The target was a type II toxin-antitoxin system RelE/ParE family toxin from Fastidiosibacteraceae.

Target sequence: MWEIKQTKEFESWYDELTEEKAIAITKKILVIEKIGNLATLKQGSKSLKKGLFELRDKEYGLRAYYCFHGAQIVLLLNGGDKNTKKQQEKDIKKARELLENIKRGYYEQAEVKQF

Starting nanobody, numbered sequentially along the chain: QVQLVESGGGLVQAGGSLRLSCAASGYTDSILLMGWYRQAPGKERELVAGIILGRGKKYYADSVKGRFTISRDNAKNTVYLQMNSLKPEDTAVYYCAALAGGLGFYEYWGQGTQVTVSS

Predicted structure:
């Protein structure tokens, strides 16, 4: 049982999705809530190394980037559409920036909300 | 195993209302999310409404916002779709769906219930 939290970046992206897209990615997020890091054994989630993980929805081309914090928290960092490889690379770069900032001391803590 | 049974469909005049029910049975403690989808002849199946059972967060397709309400009866493992101000374009087979987690993660679907809205 994992607590799912989100950054402001993720919340902004998620809140602009159509409801069909929001539900599709939410189904994948709920898997992570149940099984944590074992989600990488399931289709649609994988490690990007160095503590960053990717969750994909192929039906709508959605990608959500997340990390683990402590033993109980999954933090949703940001998301994106897979419109181009260049955009995906930008999304991953942003996700790593967010991850590194969190590792350095929670300076984003005021912006982290319950999902 | 989870089984879903829809009820409440039928024929109704435009501007009228219907309430759909979806009763879940079997291993219902594993259900994480329930929702309603619809499919009109010649169209793709589309989301109508959904609800995350633990959090209670609700989702609505833009075409039904303000007219349809999804709700849950905690005691009965039943999800409802209240459909108000019905339009002919709401005519479709309505399907209940559930995402359940256990040893695996499965999507379950009901048999569908026909909703027909006449002009």
């Amino acid at each position: 049982m994992w607590e799912i939290k989100q950054t402001k970046e993720f919340e902004s992206w998620y809140d602009e999705l159509t409801e069909e897209k929001a539900i599709a990615i939410t189904k994948k997020i709920l898997v992570i809530e149940k099984i944590g890091n074992l989600a990488t054994l399931k289709q649609g989630s994988k490690s990007l190394k160095k503590g960053l993980f990717e969750l994909r929805d192929k039906e709508y081309g959605l990608r959500a980037y997340y990390c683990f914090h402590g033993a109980q928290i999954v933090l949703l960092l940001n998301g994106g559409d897979k419109n181009t490889k260049k955009q995906q690379e930008k999304d991953i770069k942003k996700a790593r920036e967010l991850l590194e900032n969190i590792k350095r001391g929670y300076y984003e803590q005021a912006e982290v909300k319950q999902f | 195993q989870v089984q879903l049974v829809e009820s409440g469909g039928g024929l109704v005049q435009a501007g009228g209302s219907l309430r759909l029910s979806c009763a879940a049975s079997g291993y219902t403690d594993s259900i994480l999310l329930m929702g309603w989808y619809r499919q009109a002849p010649g169209k793709e199946r589309e989301l109508v409404a959904g609800i995350i059972l633990g959090r209670g967060k609700k989702y609505y397709a833009d075409s039904v916002k303000g007219r349809f309400t999804i709700s849950r009866d905690n005691a009965k493992n039943t999800v409802y779709l209240q459909m108000n101000s019905l339009k002919p374009e709401d005519t479709a087979v309505y399907y209940c769906a559930a995402l359940a987690g256990g040893l695996g993660f499965y999507e379950y679907w009901g048999q569908g219930t026909q909703v027909t809205v006449s002009s």

All structures and binding outcomes here were computed predictions, and none was measured in an assay.

## Round 1: positions 33 and 99

The substitutions L to F at position 33 and L to W at position 99 were predicted to disfavour binding. In the starting design, the first incumbent, L33 of CDR1 lay against the target's I23 and L30, and L99 of CDR3 against its K27. The variant could not be placed reliably. Aromatic rings may have crowded this helical surface, though neither substitution could be blamed individually.

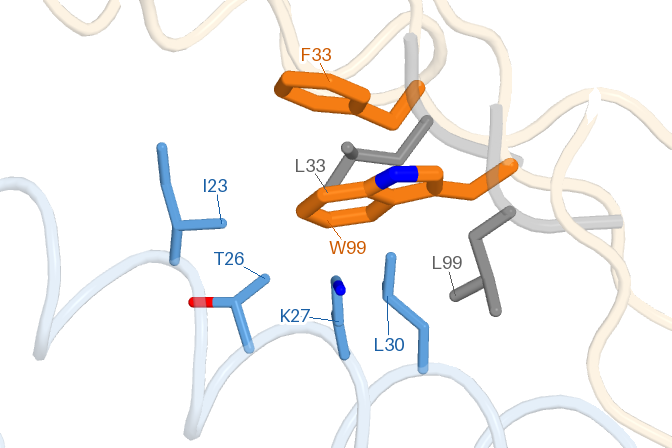
L to F at position 33 and L to W at position 99 near target I23, K27 and L30, with old side chains gray, new ones orange and target residues blue. Only one of the repeated predictions is pictured each time, with dashes for its possible hydrogen bonds; a bond that most other predictions lack is treated as absent in the text.

## Round 2: position 33

L to I at position 33 made the binder less sticky in the prediction. No dependable pose remained to show what became of the leucine's contacts with target I23 and L30. Isoleucine is equally large but branches nearer the backbone, so shape probably mattered as well as hydrophobicity.

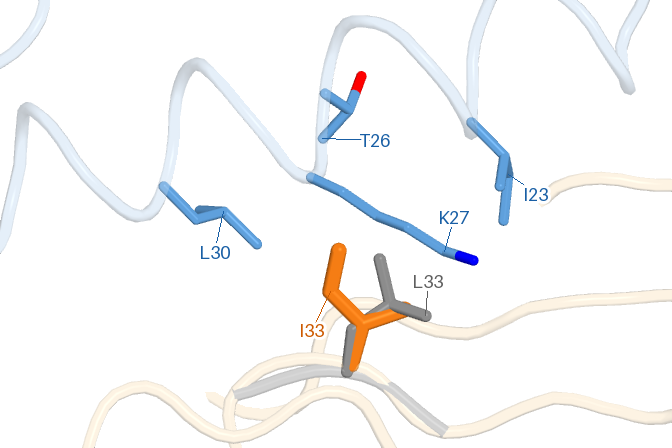
L to I at position 33, overlaid on the incumbent's pose near target I23, K27 and L30.

## Round 3: positions 59 and 103

Y to E at position 59, with L to V at position 103, had an unfavourable predicted effect and left the pose uncertain. Y59 of CDR2 had hydrogen-bonded to target Y14 and T26 while resting on E19, A22 and I23. The binder's L103 only grazed target K42. Replacing the ring with a negative charge near target E19 seemed the likelier cause.

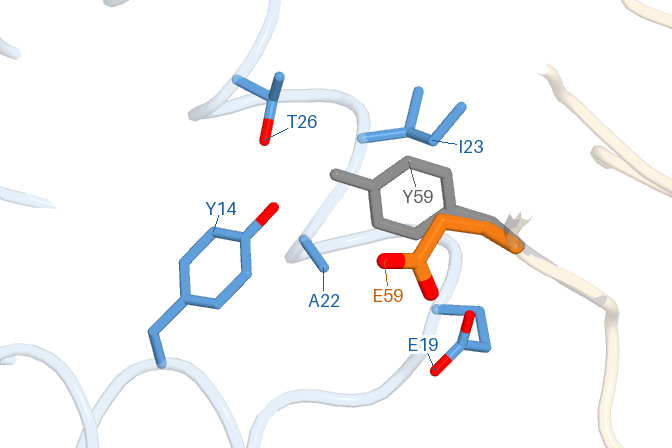
Y to E at position 59, overlaid on the incumbent's pose near target Y14, E19, I23 and T26.

## Round 4: positions 52 and 55

With I to L at position 52 and R to M at position 55, the binder was expected to associate less readily than the incumbent. In CDR2, I52 had leaned on target T26, while R55 formed a salt bridge with target E33, lay against F115 and hydrogen-bonded to its backbone. Methionine could supply neither polar bond, which may explain why no convincing pose emerged.

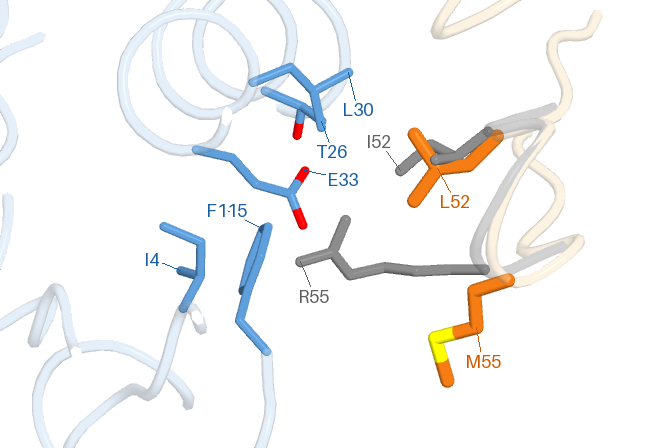
I to L at position 52 and R to M at position 55, overlaid on the incumbent's pose near target T26, E33 and F115.

## Round 5: positions 29 and 107

Under D to S at position 29 and E to D at position 107, the modelled interaction was disfavoured, and its geometry was doubtful. The binder's D29 had made no lasting contact, but its E107 had a salt bridge to target K27. Aspartate keeps the charge with less reach, which may have strained that pairing.

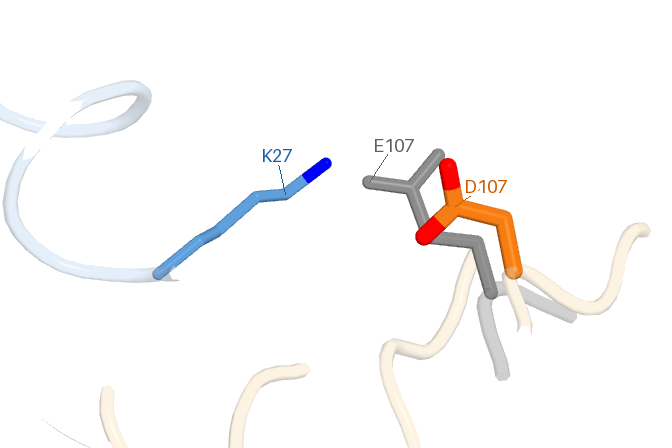
E to D at position 107 beside target K27.

## Round 6: positions 59 and 107

Y to N at position 59 and E to Y at position 107 lowered the predicted stickiness, and no trustworthy pose was found. Asparagine can hydrogen-bond, but probably could not span target Y14 and T26 as tyrosine had. The tyrosine at 107 lacked the charge that had paired with target K27. Either loss could have been responsible.

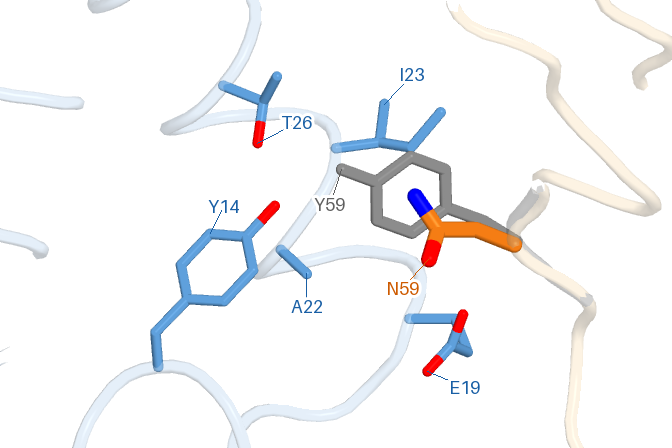
Y to N at position 59, overlaid on the incumbent's pose near target Y14, E19, I23 and T26.

## Round 7: positions 57 and 101

K to R at position 57 and G to V at position 101 had a strongly favourable effect on predicted binding. In CDR2, K57 had only brushed target Y14, whereas R57 settled against it, perhaps because a flat guanidinium group suits an aromatic ring. In CDR3, V101 just reached target K34, where glycine had made no steady contact. The binder's E46 also no longer sat close to the like-charged target E20. The credit could not be divided, and both substitutions entered the new incumbent.

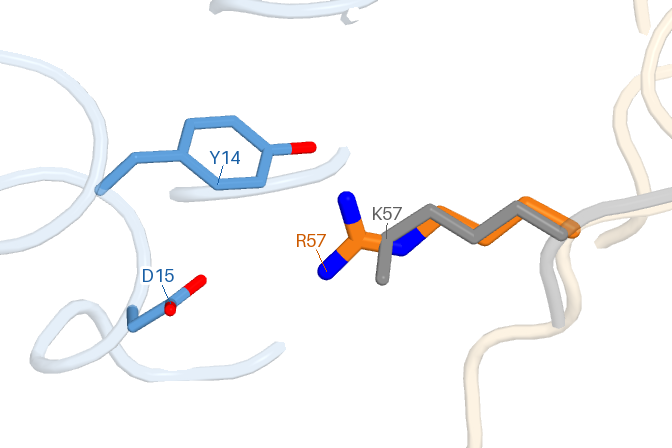
K to R at position 57 beside target Y14 and D15.

## Round 8: position 105

With F to P at position 105, the binder was predicted to associate far more readily, and this variant became the incumbent. The CDR3 phenylalanine had covered target V31, I35 and K42. Proline kept V31 and K42 but gave up I35, and the binder's L32 lost touch with target K34. The contacts therefore did not explain the gain. Proline restricts the backbone and may have steadied the loop in a suitable shape.

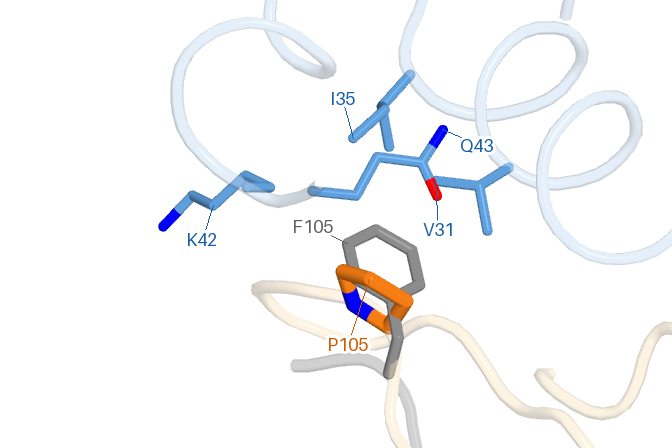
F to P at position 105 near target V31, I35 and K42.

## Round 9: positions 59 and 103

Y to M at position 59 and L to I at position 103 were predicted to disfavour the interaction heavily, leaving no reliable pose. Methionine might cover target A22 and I23, but it lacks the hydroxyl that had bonded to Y14 and T26. That loss seemed more important than altering the binder's L103, which merely skimmed target K42.

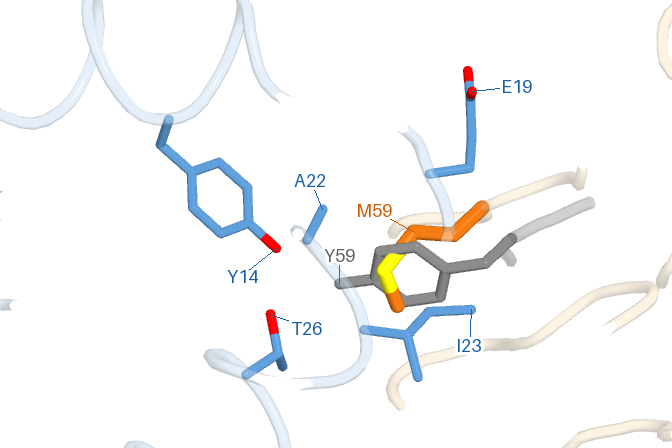
Y to M at position 59 near target Y14, A22, I23 and T26.

## Round 10: positions 55 and 101

R to F at position 55 and V to H at position 101 left the modelled binder much less sticky. It adopted a different pose, with F55 against target D15, instead of E33 and F115. H101 met target L30 and E33, where valine had rested on K34. The arginine's polar bonds may have helped fix the original orientation, although the histidine could also have driven the move.

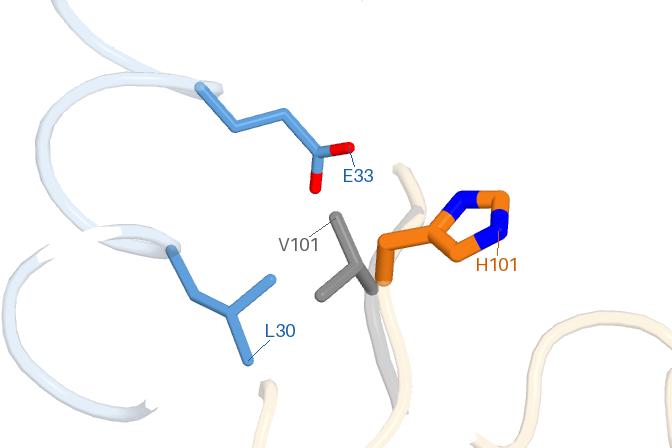
V to H at position 101 near target L30 and E33, with the old binder overlaid on the new pose.

## Round 11: positions 57 and 104

The computed effect of R to F at position 57 and G to E at position 104 was strongly unfavourable. R57 had lain against target Y14, and G104 had only just reached target K42. An aromatic pair and a salt bridge were conceivable, but no credible pose supported either. Possibly CDR3 needed glycine's flexibility, or phenylalanine fitted less well than arginine.

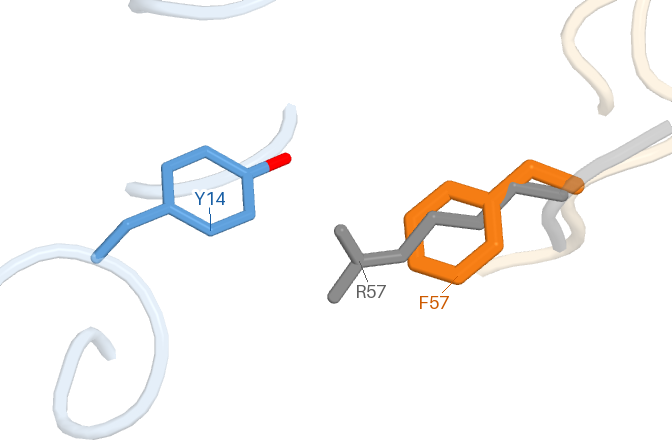
R to F at position 57, overlaid on the incumbent's pose beside target Y14.

## Round 12: position 33

With L to D at position 33, the binder was expected to associate far less readily. Leucine had nestled among target I23, K27 and L30. Aspartate kept only K27, forming a salt bridge with it. The pose shifted, separating the binder's L47 from target E20 and I23, and its R57 from target Y14. The new charge pair apparently could not repay the lost hydrophobic fit.

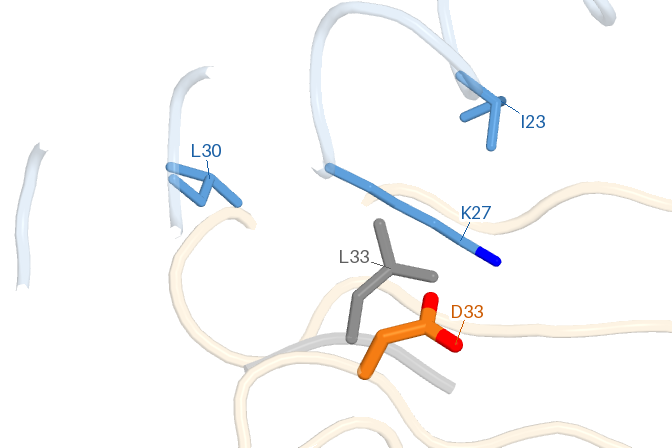
L to D at position 33 near target I23, K27 and L30.

## Round 13: positions 50 and 55

G to I at position 50 and R to Y at position 55 were predicted to disfavour binding sharply, and the binder's placement became uncertain. G50 of CDR2 had lightly touched target I23, perhaps leaving no room for a branched side chain. Tyrosine at 55 could not reproduce the salt bridge to target E33. The two effects could not be separated.

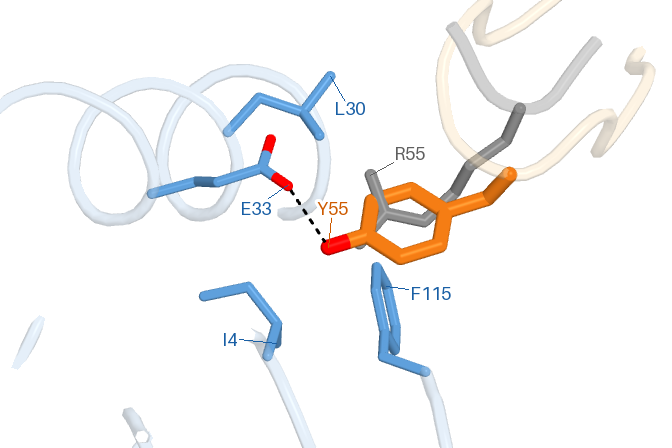
R to Y at position 55 near target L30, E33 and F115.

## Round 14: positions 52 and 59

I to T at position 52 and Y to P at position 59 greatly reduced the predicted stickiness, with no well-defined pose. Threonine offered less nonpolar surface than the isoleucine that had covered target T26 and L30. Proline removed the hydroxyl bonded to target Y14 and T26, and may also have distorted the binder's strand.

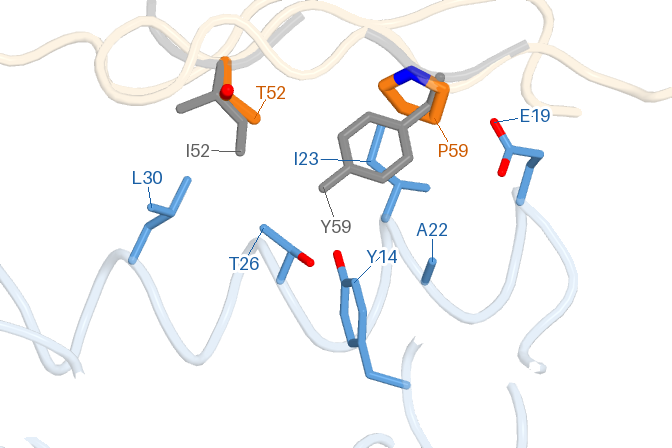
I to T at position 52 and Y to P at position 59, overlaid on the incumbent's pose near target Y14, T26 and L30.

## Round 15: position 52

I to Y at position 52 had a strongly unfavourable effect on modelled binding. Tyrosine kept the contact with target L30 but lost T26. The binder's R55 gained a contact with target Q114 but lost its salt bridge to E33, while binder L33 and P105 parted from target L30 and V31, respectively. The larger ring seemed to have unseated its neighbours.

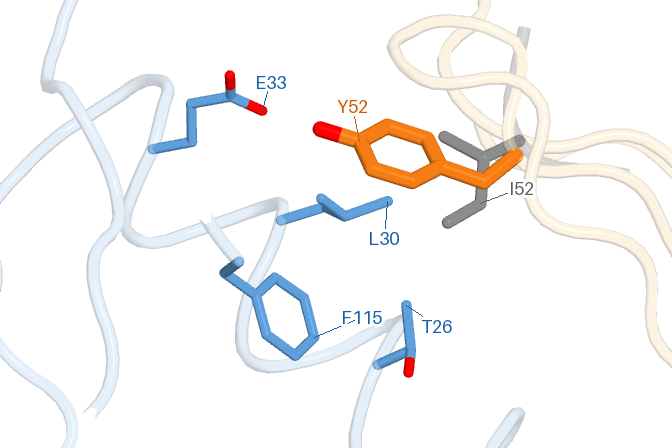
I to Y at position 52 near target T26, L30, E33 and F115.

## Round 16: position 99

With L to Y at position 99, the binder was predicted to associate less readily. Tyrosine lay against target K27 as leucine had, and binder L47 and Y59 gained contacts with target E19. However, K27 lost its hydrogen bond from binder Y37 and its contact with binder L33, and P105 left target K42. The extra bulk probably disturbed the side chains gathered around K27.

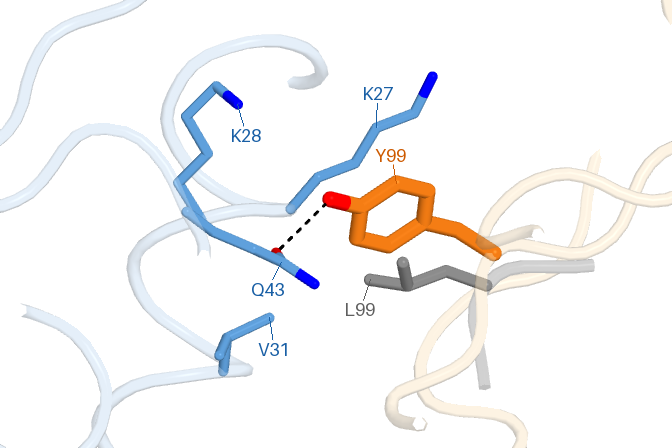
L to Y at position 99 near target K27, K28 and V31.

## Round 17: positions 101 and 107

Under V to S at position 101 and E to D at position 107, the predicted interaction was strongly disfavoured. Serine still met target K34, and aspartate still formed the salt bridge to target K27, but the pose shifted. Binder Y106 reached target V31, while P105 lost V31 and K42, and I52 lost T26. The shorter acid may have kept its bridge at the expense of packing elsewhere, though serine could have contributed.

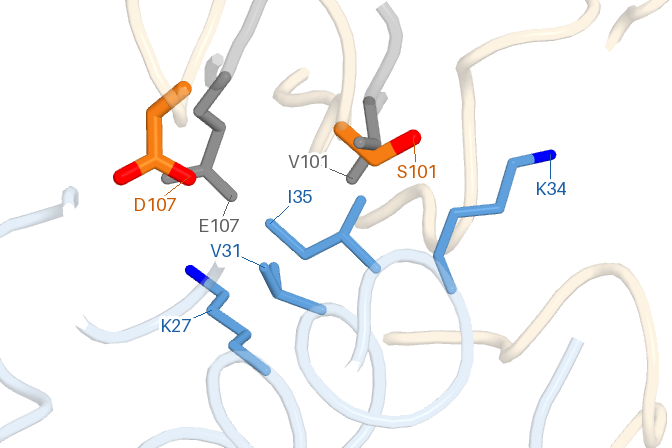
V to S at position 101 and E to D at position 107 near target K27, V31 and K34.

## The design and its target

The best design was the incumbent from round 8, carrying K to R at position 57, G to V at position 101 and F to P at position 105. It was predicted to bind far better than the start, with a confidently modelled interface.

Final sequence: QVQLVESGGGLVQAGGSLRLSCAASGYTDSILLMGWYRQAPGKERELVAGIILGRGRKYYADSVKGRFTISRDNAKNTVYLQMNSLKPEDTAVYYCAALAVGLGPYEYWGQGTQVTVSS

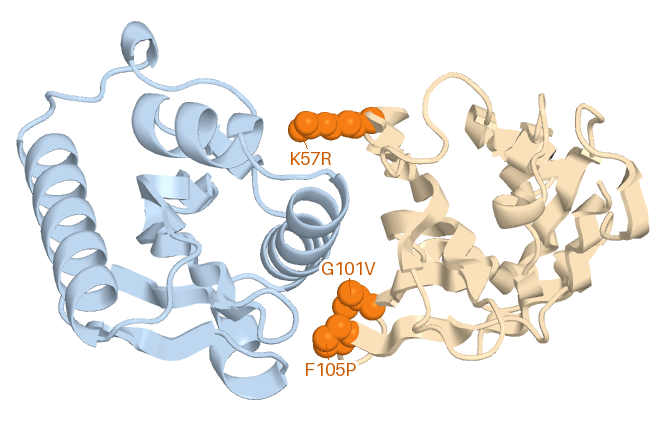
The final complex, with the target pale blue, the binder pale orange and the side chains that differ from the start as orange spheres.

The predictions favoured aliphatic side chains of closely matched shape against the target's helical face at I23, T26, K27 and L30. These were leucine at binder positions 33 and 99 and isoleucine at 52, supported by L32 and L47. Target K27 was also held by a hydrogen bond from binder Y37 and a salt bridge from E107.

Around this core, the favoured binder had tyrosine at 59, bonding to target Y14 and T26, and arginine at 55, pairing with target E33 and the F115 backbone. Every variant that replaced Y59, R55 or E107 fared worse, though always with a second substitution present. The predicted gains came at the edges, from arginine at 57 against target Y14 together with valine at 101 against K34, and from proline at 105 against V31 and K42.

The predictions argued against tyrosine at 52 or 99, against a charge or a differently branched chain at 33 and, less certainly, against a shorter acid at 107. A new or preserved contact counted for little when the surrounding packing was lost.